Reading a two-helix minibinder against the helical face of an Amorphus phasin domain

The target here is a phasin domain-containing protein from Amorphus, and the site is built entirely from helices. That poses a mixed chemical problem. Much of the surface is greasy, with Leu23, Phe30, Ala34, Leu37, Phe45, Leu52, Phe65 and Met72 all exposed to a partner. Threaded among them are groups that want polar company: Ser27, Glu28, Asp39, Lys42, Thr49 and Gln68. A binder has to cover the first set without stranding the second.

Target sequence: MTLGFDDIQKMNQQNLDHAMKSLGTASEGFQAIATELADYSKKSFEDGTAALDQVMNAPSAEKAFEAQATYMKSAYEGMVAEMTKLGELYAGMARDMQKTAQAAVKMPGA

The starting binder is an 89-residue minibinder that lays two helices on this face. Helix 1 uses Phe9, Phe15 and Val22 for greasy contact, with Gln33 hydrogen bonding around Ser27 and Glu23 salt bridged to Lys42. Helix 2 brings a long row of mostly hydrophobic residues, from Ala49 to Leu88.

Starting binder sequence: LRETIRQYFRSARKFQEAAEAVEEAAEAIARRQRRLEEEEDDDDEEEEAEEFEEDLLQLPEYLADLASNHMSLFSLQMELFDELYDELQ

Co-folded model of the target and the binder:
Amino acid sequence: MTLGFDDIQKMNQQNLDHAMKSLGTASEGFQAIATELADYSKKSFEDGTAALDQVMNAPSAEKAFEAQATYMKSAYEGMVAEMTKLGELYAGMARDMQKTAQAAVKMPGA
Amino acid sequence: LRETIRQYFRSARKFQEAAEAVEEAAEAIARRQRRLEEEEDDDDEEEEAEEFEEDLLQLPEYLADLASNHMSLFSLQMELFDELYDELQ
């Protein structure tokens, strides 16, 4: 089995094509993660600022503490839900990148 | 209590800037990816792919900055909780 210049050049071109597809898959994954995190962050900021307003305008220390405690519980639950969403997005990206890599390996012989 | 609230709003500006930077970076990457996928022109494709990779590699820094600023705001909210609890004692 003898490899010539044309065979080496074809293999290099196929590697470049597969690298570009893998980069695109990674890009789509990171874009989804970035969009989700930015959306969550804006919502989290709005909620935290609203809670702060409730604390500043509370008629008593007891009411201020109740507002802050309610916010902290909701914020914690929201952070757990967000970590779950980000984990799912990351897992999806990793599976998509694995499928792209597996397709590249299987295709060279076709 | 007043100092914690002041620190919250100071950190809030950095947080908003970090969130906007992430959105802008993600949109720029999406536009560049679309050009690479829609354009089949041969000679500029490798240079555009290099720029695309550079932008993509910068995105984790923006994400880390946003996460760091988020943790700062949450820490200030925890300080506020502790200060309010002490007020009730």

Every change in binding described below was predicted, not measured, and the structures are computed models too. Each round starts from the working design, meaning the best one so far.

1. L63M, a single edit in the middle of binder helix 2. Versus the starting design, the L63M variant is probably the stronger binder. Leu63 touched only Ala34 of the target. Met63 still reached Ala34 and added Ile33 and Leu37. A longer, flexible, nonpolar side chain suits a greasy patch like this, which probably accounts for the gain. Met63 joined the working design.

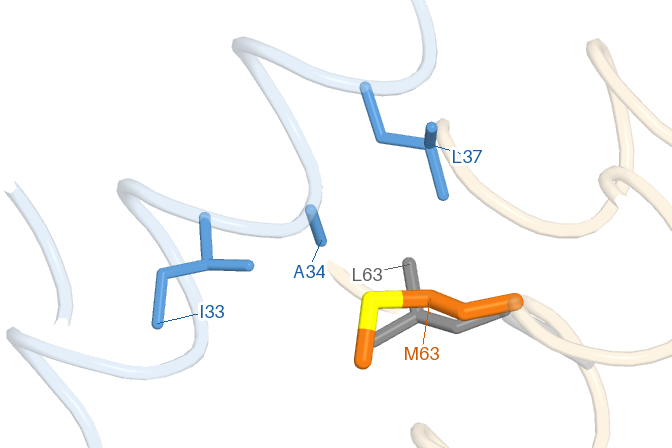
Close-up of L63M, with the old side chain in gray, the new one in orange and target residues Ile33, Ala34 and Leu37 in blue. The close-ups each come from a single predicted structure, whose polar contacts are dashed; the description keeps to bonds found in a majority of the models.

2. E53V/M78A/L88F, three edits spread along helix 2. Together they are expected to lower affinity for the target by a large margin. Glu53 was at the edge of the site near Leu23, and Val53 did no more there. Ala78 lost the contact Met78 had made with Met72, as expected for so short a side chain. Phe88 moved from Ala61, Glu62 and Phe65 to Ser60, Ala61 and Ala64. Elsewhere, Ile5 lost its contacts with Leu52 and Met56. The three edits can't be separated, and the working design was unchanged.

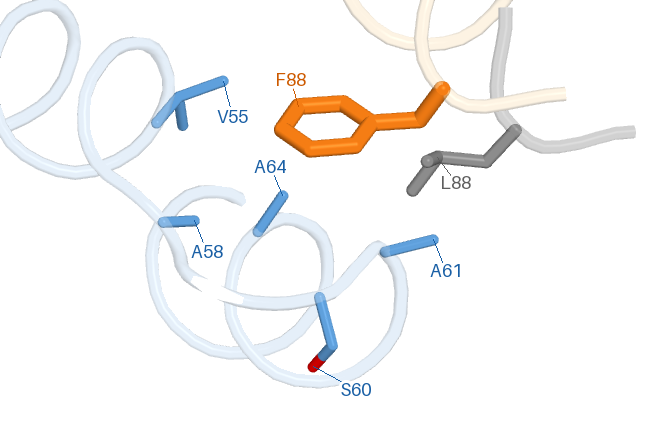
Close-up of L88F, with the old binder laid onto the new pose and target residues Val55, Ala58, Ser60, Ala61 and Ala64 drawn.

3. Q33R/M63L/F81M, one edit on helix 1 and two on helix 2. I'd log the predicted verdict as strongly detrimental. Gln33 had hydrogen bonded to the backbone of Gly24 and to Ser27 and Gln31. Arg33 gave those up for a salt bridge with the target's Glu28. Leu63 was back to touching Ala34 alone, while Met81 kept all of Phe81's neighbors: Phe65, Gln68, Ala69 and Met72. One plausible reading is that a single new charge pair didn't repay the lost hydrogen bonds, but the trio doesn't prove it. None of the three was kept.

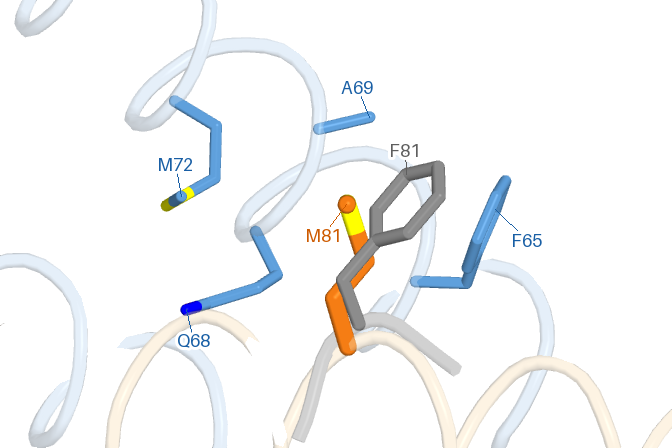
Close-up of F81M with target residues Phe65, Gln68, Ala69 and Met72.

4. F52L/L80V/F81N, all on helix 2. With these edits, the binder is predicted to bind the target more strongly than the working design did. Leu52 held the same two residues as Phe52, Leu23 and Ser27. Val80 exchanged Val55 for Leu52 and stayed on Gln68. Asn81 let go of Phe65 and Ala69 but kept Gln68 and Met72. Tyr8 on helix 1 lost its hydrogen bonds to Thr49, so the improvement came despite a cost. A polar side chain beside Gln68 is chemically reasonable, though the credit can't be divided among the three. All three were carried forward.

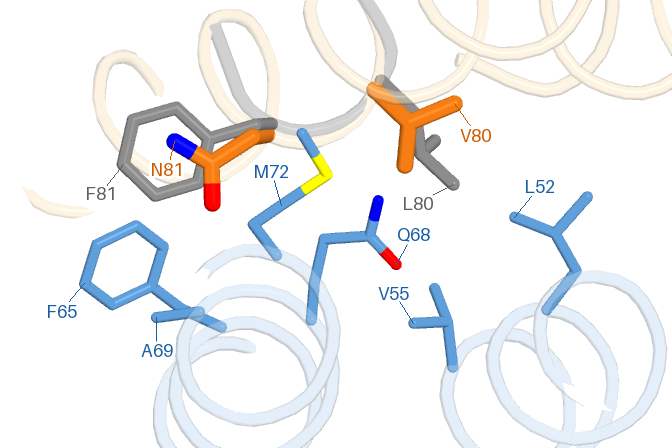
Close-up of F81N and L80V with target residues Leu52, Val55, Phe65, Gln68, Ala69 and Met72.

5. E53A/L66I/V80R, again all on helix 2. Versus the working design, this variant is probably much the weaker binder. The model didn't settle on a reliable way of docking it, so there are no new contacts to read. Before the edits, Leu66 sat on Leu37 and Ser41, and Val80 on Leu52 and Gln68. Putting a large positive charge where Val80 met Leu52 is the likeliest problem, but that is an inference from a group of three. The working design stood.

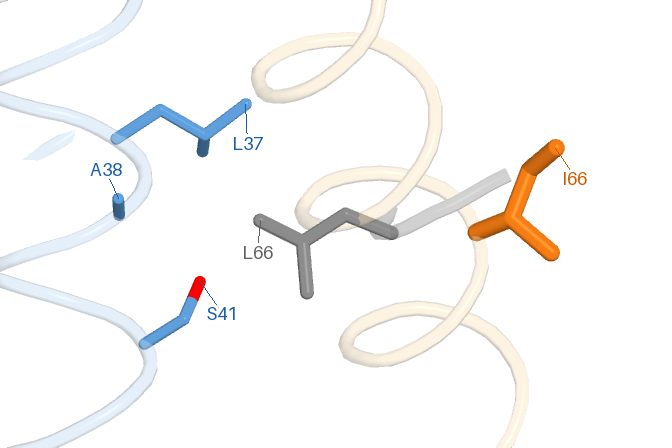
Close-up of L66I, with the variant laid onto the earlier design's pose and target residues Leu37, Ala38 and Ser41 drawn.

6. Q89N, at the binder's last residue, in the loop after helix 2. This edit is expected to leave affinity for the target about where it was. Neither Gln89 nor Asn89 held a steady contact with the target, so shortening the side chain had little to disturb. The working design kept Gln89.

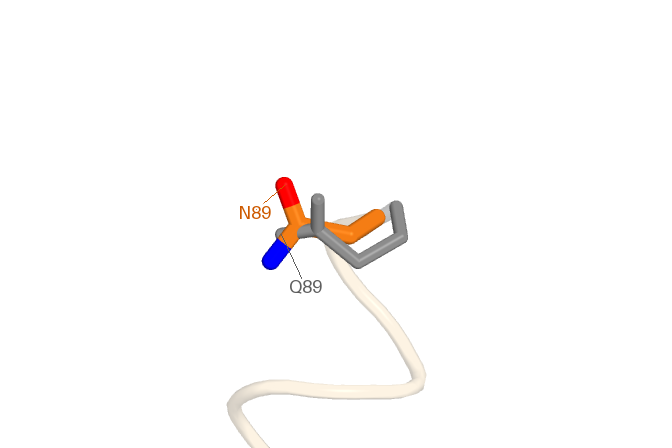
Close-up of Q89N, where no target residue is close enough to be drawn.

7. E37P/L52F/L84R, the first on helix 1 and the others on helix 2. The computed verdict was detrimental, and heavily so. No trustworthy docked pose came out, so only the earlier contacts can guide us. Leu84 had been buried among Val55, Ala64, Phe65 and Gln68, a mostly greasy pocket that suits Arg poorly. Proline within a helix is also a known disruptor. Either could explain the drop, and the round doesn't say which. All three were dropped.

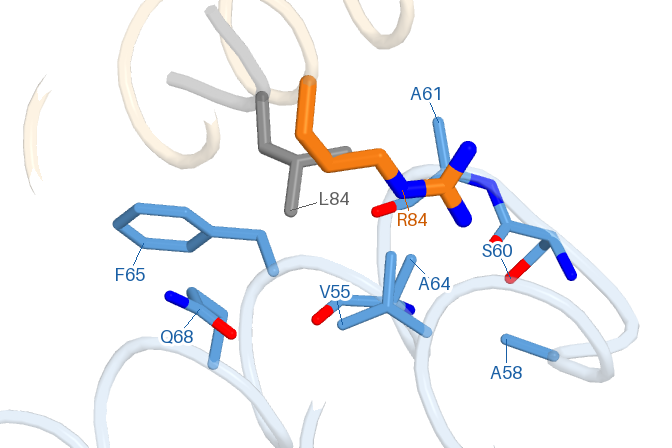
Close-up of L84R, with the variant laid onto the earlier design's pose and target residues Val55, Ala58, Ser60, Ala61, Ala64, Phe65 and Gln68 drawn.

8. E53I/L73E/Y85F, all on helix 2. Following these edits, the binder is predicted to bind the target far more weakly. Once more the model gave no dependable pose. In the working design Leu73 rested on the target's Phe45 and Tyr85 on Phe65. A charged Glu facing Phe45 is a poor match, and that may be the main fault, though the other two edits can't be cleared. The working design carried on as before.

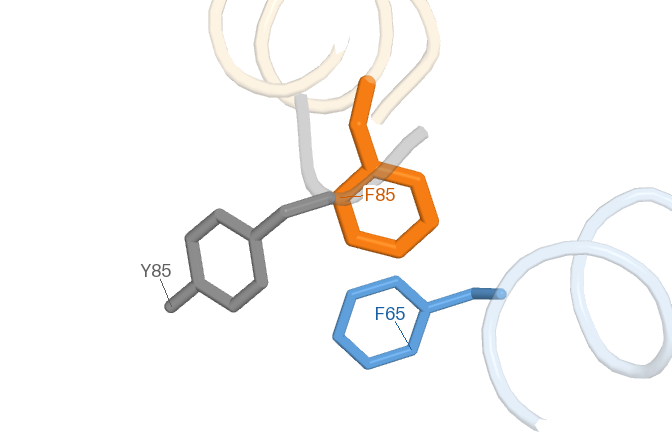
Close-up of Y85F, with the variant laid onto the earlier design's pose and target residue Phe65 drawn.

9. L56A, a single edit on helix 2. Versus the working design, the L56A variant is probably the weaker binder. Leu56 had covered Ser27 and Phe30 of the target, whereas Ala56 only grazed Ser27. Gln33 also lost its hydrogen bond to Gln31, and a new touch between His70 and Ser41 didn't make up for it. Because this edit was made alone, the loss belongs to it: Ala is probably too small to cover Phe30. Leu56 stayed.

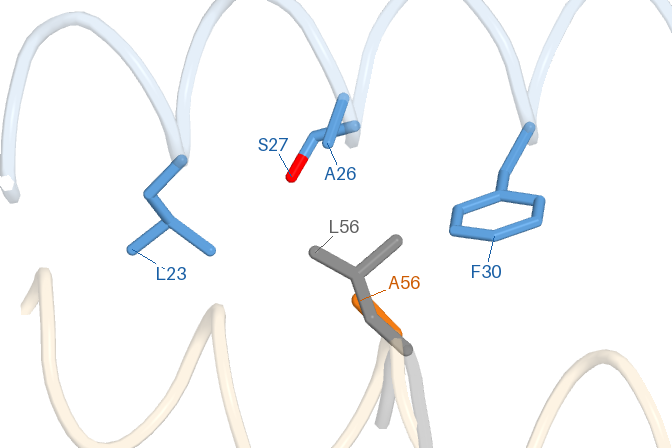
Close-up of L56A with target residues Leu23, Ala26, Ser27 and Phe30.

10. L52V/L56S/V80T, three trims on helix 2. Together they are expected to lower affinity for the target sharply. Val52 and Ser56 each made only slight contact with Ser27, so Leu23 and Phe30 lost their cover from these positions. Thr80 kept Gln68 but not Leu52. Gln33 lost hydrogen bonds to the Gly24 backbone and to Gln31. The likely cause is too little nonpolar surface, spread over three positions at once. No edit was adopted.

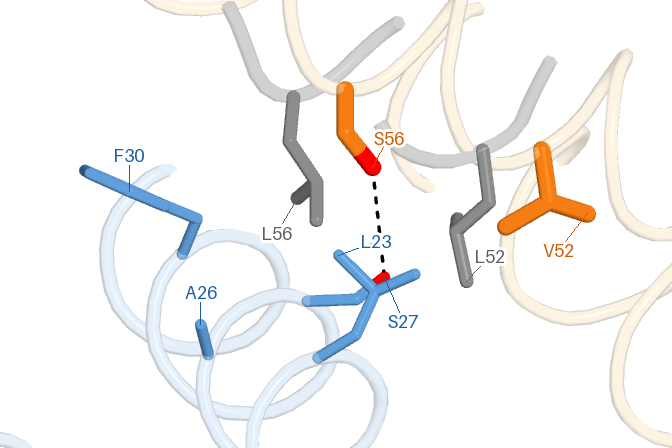
Close-up of L56S and L52V with target residues Leu23, Ala26, Ser27 and Phe30.

11. E45Q, a single edit near the start of helix 2. The predicted verdict was inconsequential. Glu45 had rested against Met20 of the target, and Gln45 made a fainter version of the same contact. Met20 is uncharged, so losing the negative charge probably cost little. Glu45 remained in the working design.

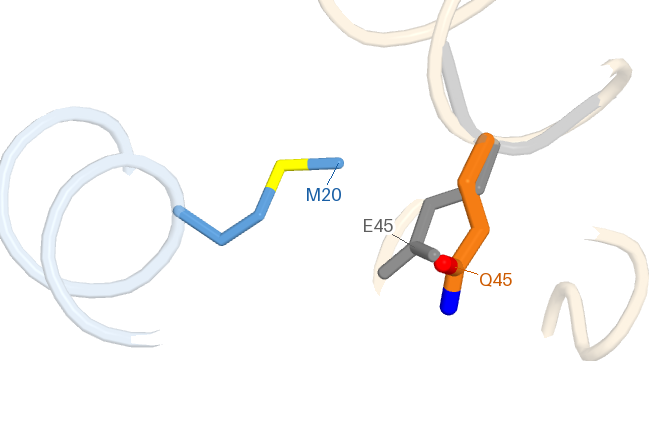
Close-up of E45Q with target residue Met20.

12. E23V/Q77K/L88I, one edit on helix 1 and two on helix 2. With them, the binder is predicted to bind the target much more weakly. Val23 gave up the salt bridge to Lys42. Lys77 lost the side-chain hydrogen bond to the Gly48 backbone and the contacts with Leu52 and Met72, though it gained a hydrogen bond to Tyr71. Ile88 touched the same three residues as Leu88. The lost polar pairings are the natural suspects, without a way to rank them. The working design was left alone.

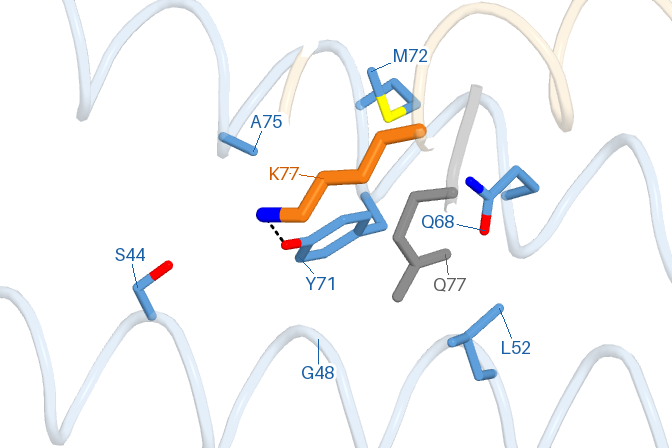
Close-up of Q77K with target residues Ser44, Gly48, Leu52, Gln68, Tyr71, Met72 and Ala75.

13. F9H/L52Y/L66F, the first on helix 1 and the others on helix 2. Versus the working design, this variant is probably the weaker binder by a wide margin. His9 lost Phe9's hold on Thr49 and Leu52. Tyr52 looked good on paper, keeping Leu23 and Ser27 while adding Met20 and a hydrogen bond to the Leu23 backbone. Phe66 stayed on Leu37 and Ser41. The more polar His9 may be what hurt, but the contacts don't settle it. Phe9, Leu52 and Leu66 were retained.

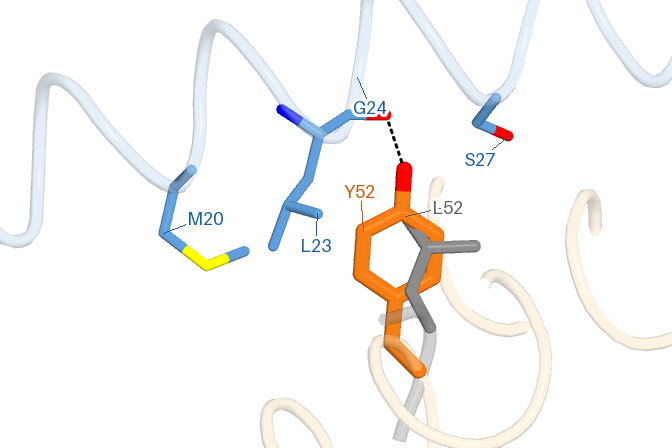
Close-up of L52Y with target residues Met20, Leu23, Gly24 and Ser27.

14. E45M/L56S/Y85V, all on helix 2. This set is expected to lower affinity for the target, plainly but not drastically. Met45 still sat on Met20, and Val85 still sat on Phe65. Ser56 gained a hydrogen bond to Ser27 but no longer covered Phe30, and Gln33 lost its own bond to Ser27. That fits round 9, where a small residue at 56 also cost binding, though here three edits share the blame. The working design didn't change.

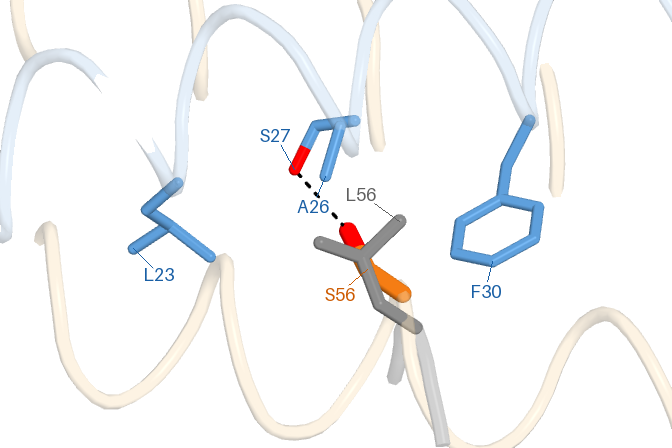
Close-up of L56S with target residues Leu23, Ala26, Ser27 and Phe30.

15. K14E/E45D/L88I, one edit on helix 1 and two on helix 2. The modelled verdict was inconsequential. Residue 14 had no steady contact with the target as Lys or as Glu. Asp45 held Met20 only lightly, and Ile88 again covered Ala61, Glu62 and Phe65. Swapping one similar-sized nonpolar residue for another at 88 probably matters little. None of the edits was taken up.

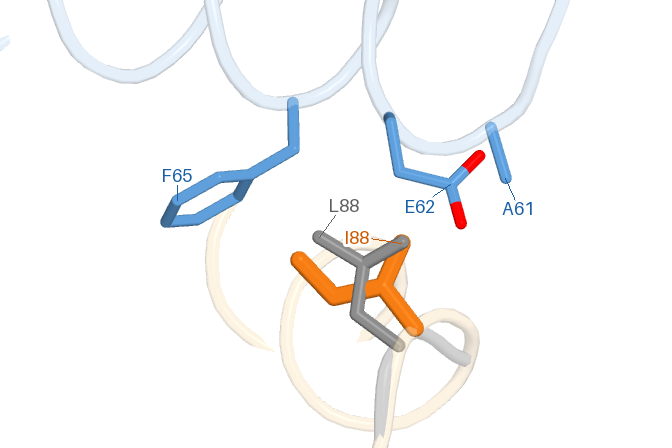
Close-up of L88I with target residues Ala61, Glu62 and Phe65.

16. L52V/L56K/L84F, all on helix 2. With these edits, the binder is predicted to bind the target far more weakly. No pose was reliable enough to interpret. Leu56 had been sitting on Ser27 and Phe30, and a charged Lys is a doubtful replacement there. Phe84 would also need more room than Leu84 did. These are guesses about a trio, and the working design kept all three leucines.

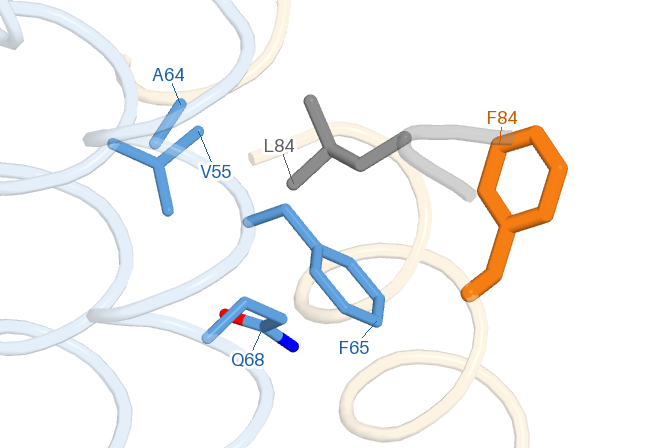
Close-up of L84F, with the variant laid onto the earlier design's pose and target residues Val55, Ala64, Phe65 and Gln68 drawn.

17. P60Q, a single edit on helix 2. Versus the working design, the P60Q variant is probably an equally good binder. Pro60 had no steady contact with the target, while Gln60 reached Phe30. Small contacts also appeared from Glu53 to Leu23 and from His70 to Ser41. The added contacts brought no predicted gain, and the model doesn't show why. Pro60 stayed.

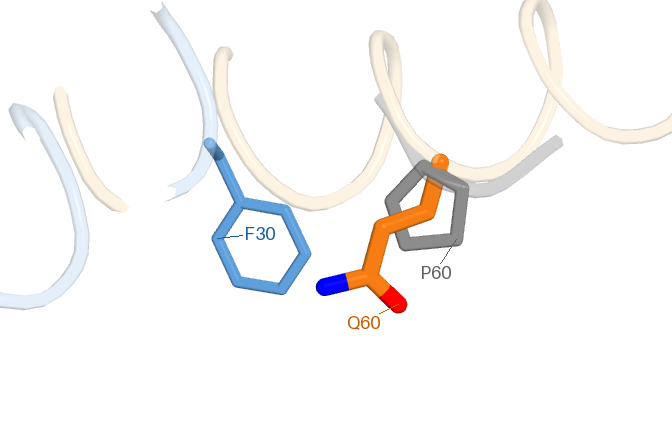
Close-up of P60Q with target residue Phe30.

The best design overall is therefore the one from round 4, which carries L63M, F52L, L80V and F81N. It is predicted to bind far better than the starting binder.

Final binder sequence: LRETIRQYFRSARKFQEAAEAVEEAAEAIARRQRRLEEEEDDDDEEEEAEELEEDLLQLPEYMADLASNHMSLFSLQMEVNDELYDELQ

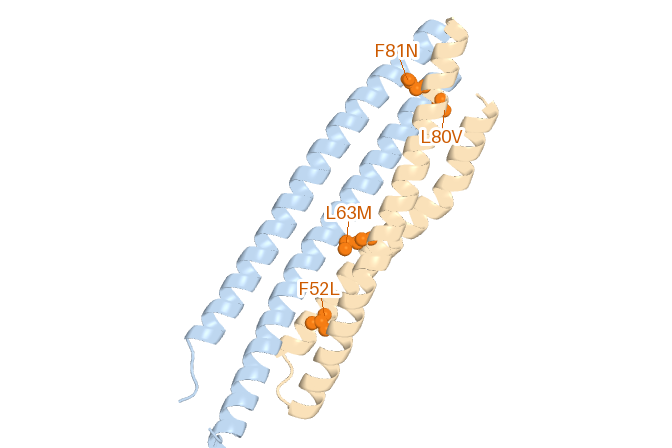
The whole final complex, with the target in pale blue, the binder in pale orange, and the side chains that differ from the start as orange spheres.

So what does this target seem to want from a binder? The predictions favor a continuous nonpolar strip along helix 2. Leu56 has the clearest case, since Ala alone weakened binding, and the sets containing Ser or Lys there also did worse. Met63 is well supported too, reaching Ile33, Ala34 and Leu37. Leu52 and Val80 came in with a winning set, and every later set that changed either one lost. Leu84 is best left nonpolar and no larger, although Arg and Phe were only tried in company. At 88, Ile appears to serve as well as Leu.

Polar groups have their places. Asn81, beside Gln68 and Met72, was part of the winning set. Gln33 near Ser27, Glu23 opposite Lys42 and Gln77 near Gly48 and Gln68 look worth keeping, because the sets that replaced them fared much worse, though none was tested alone.

Positions 14, 45, 60 and 89 look more forgiving, at least for the milder swaps tried. What to avoid, on this evidence, is charge placed against the greasy patches and trimming several contact residues at once.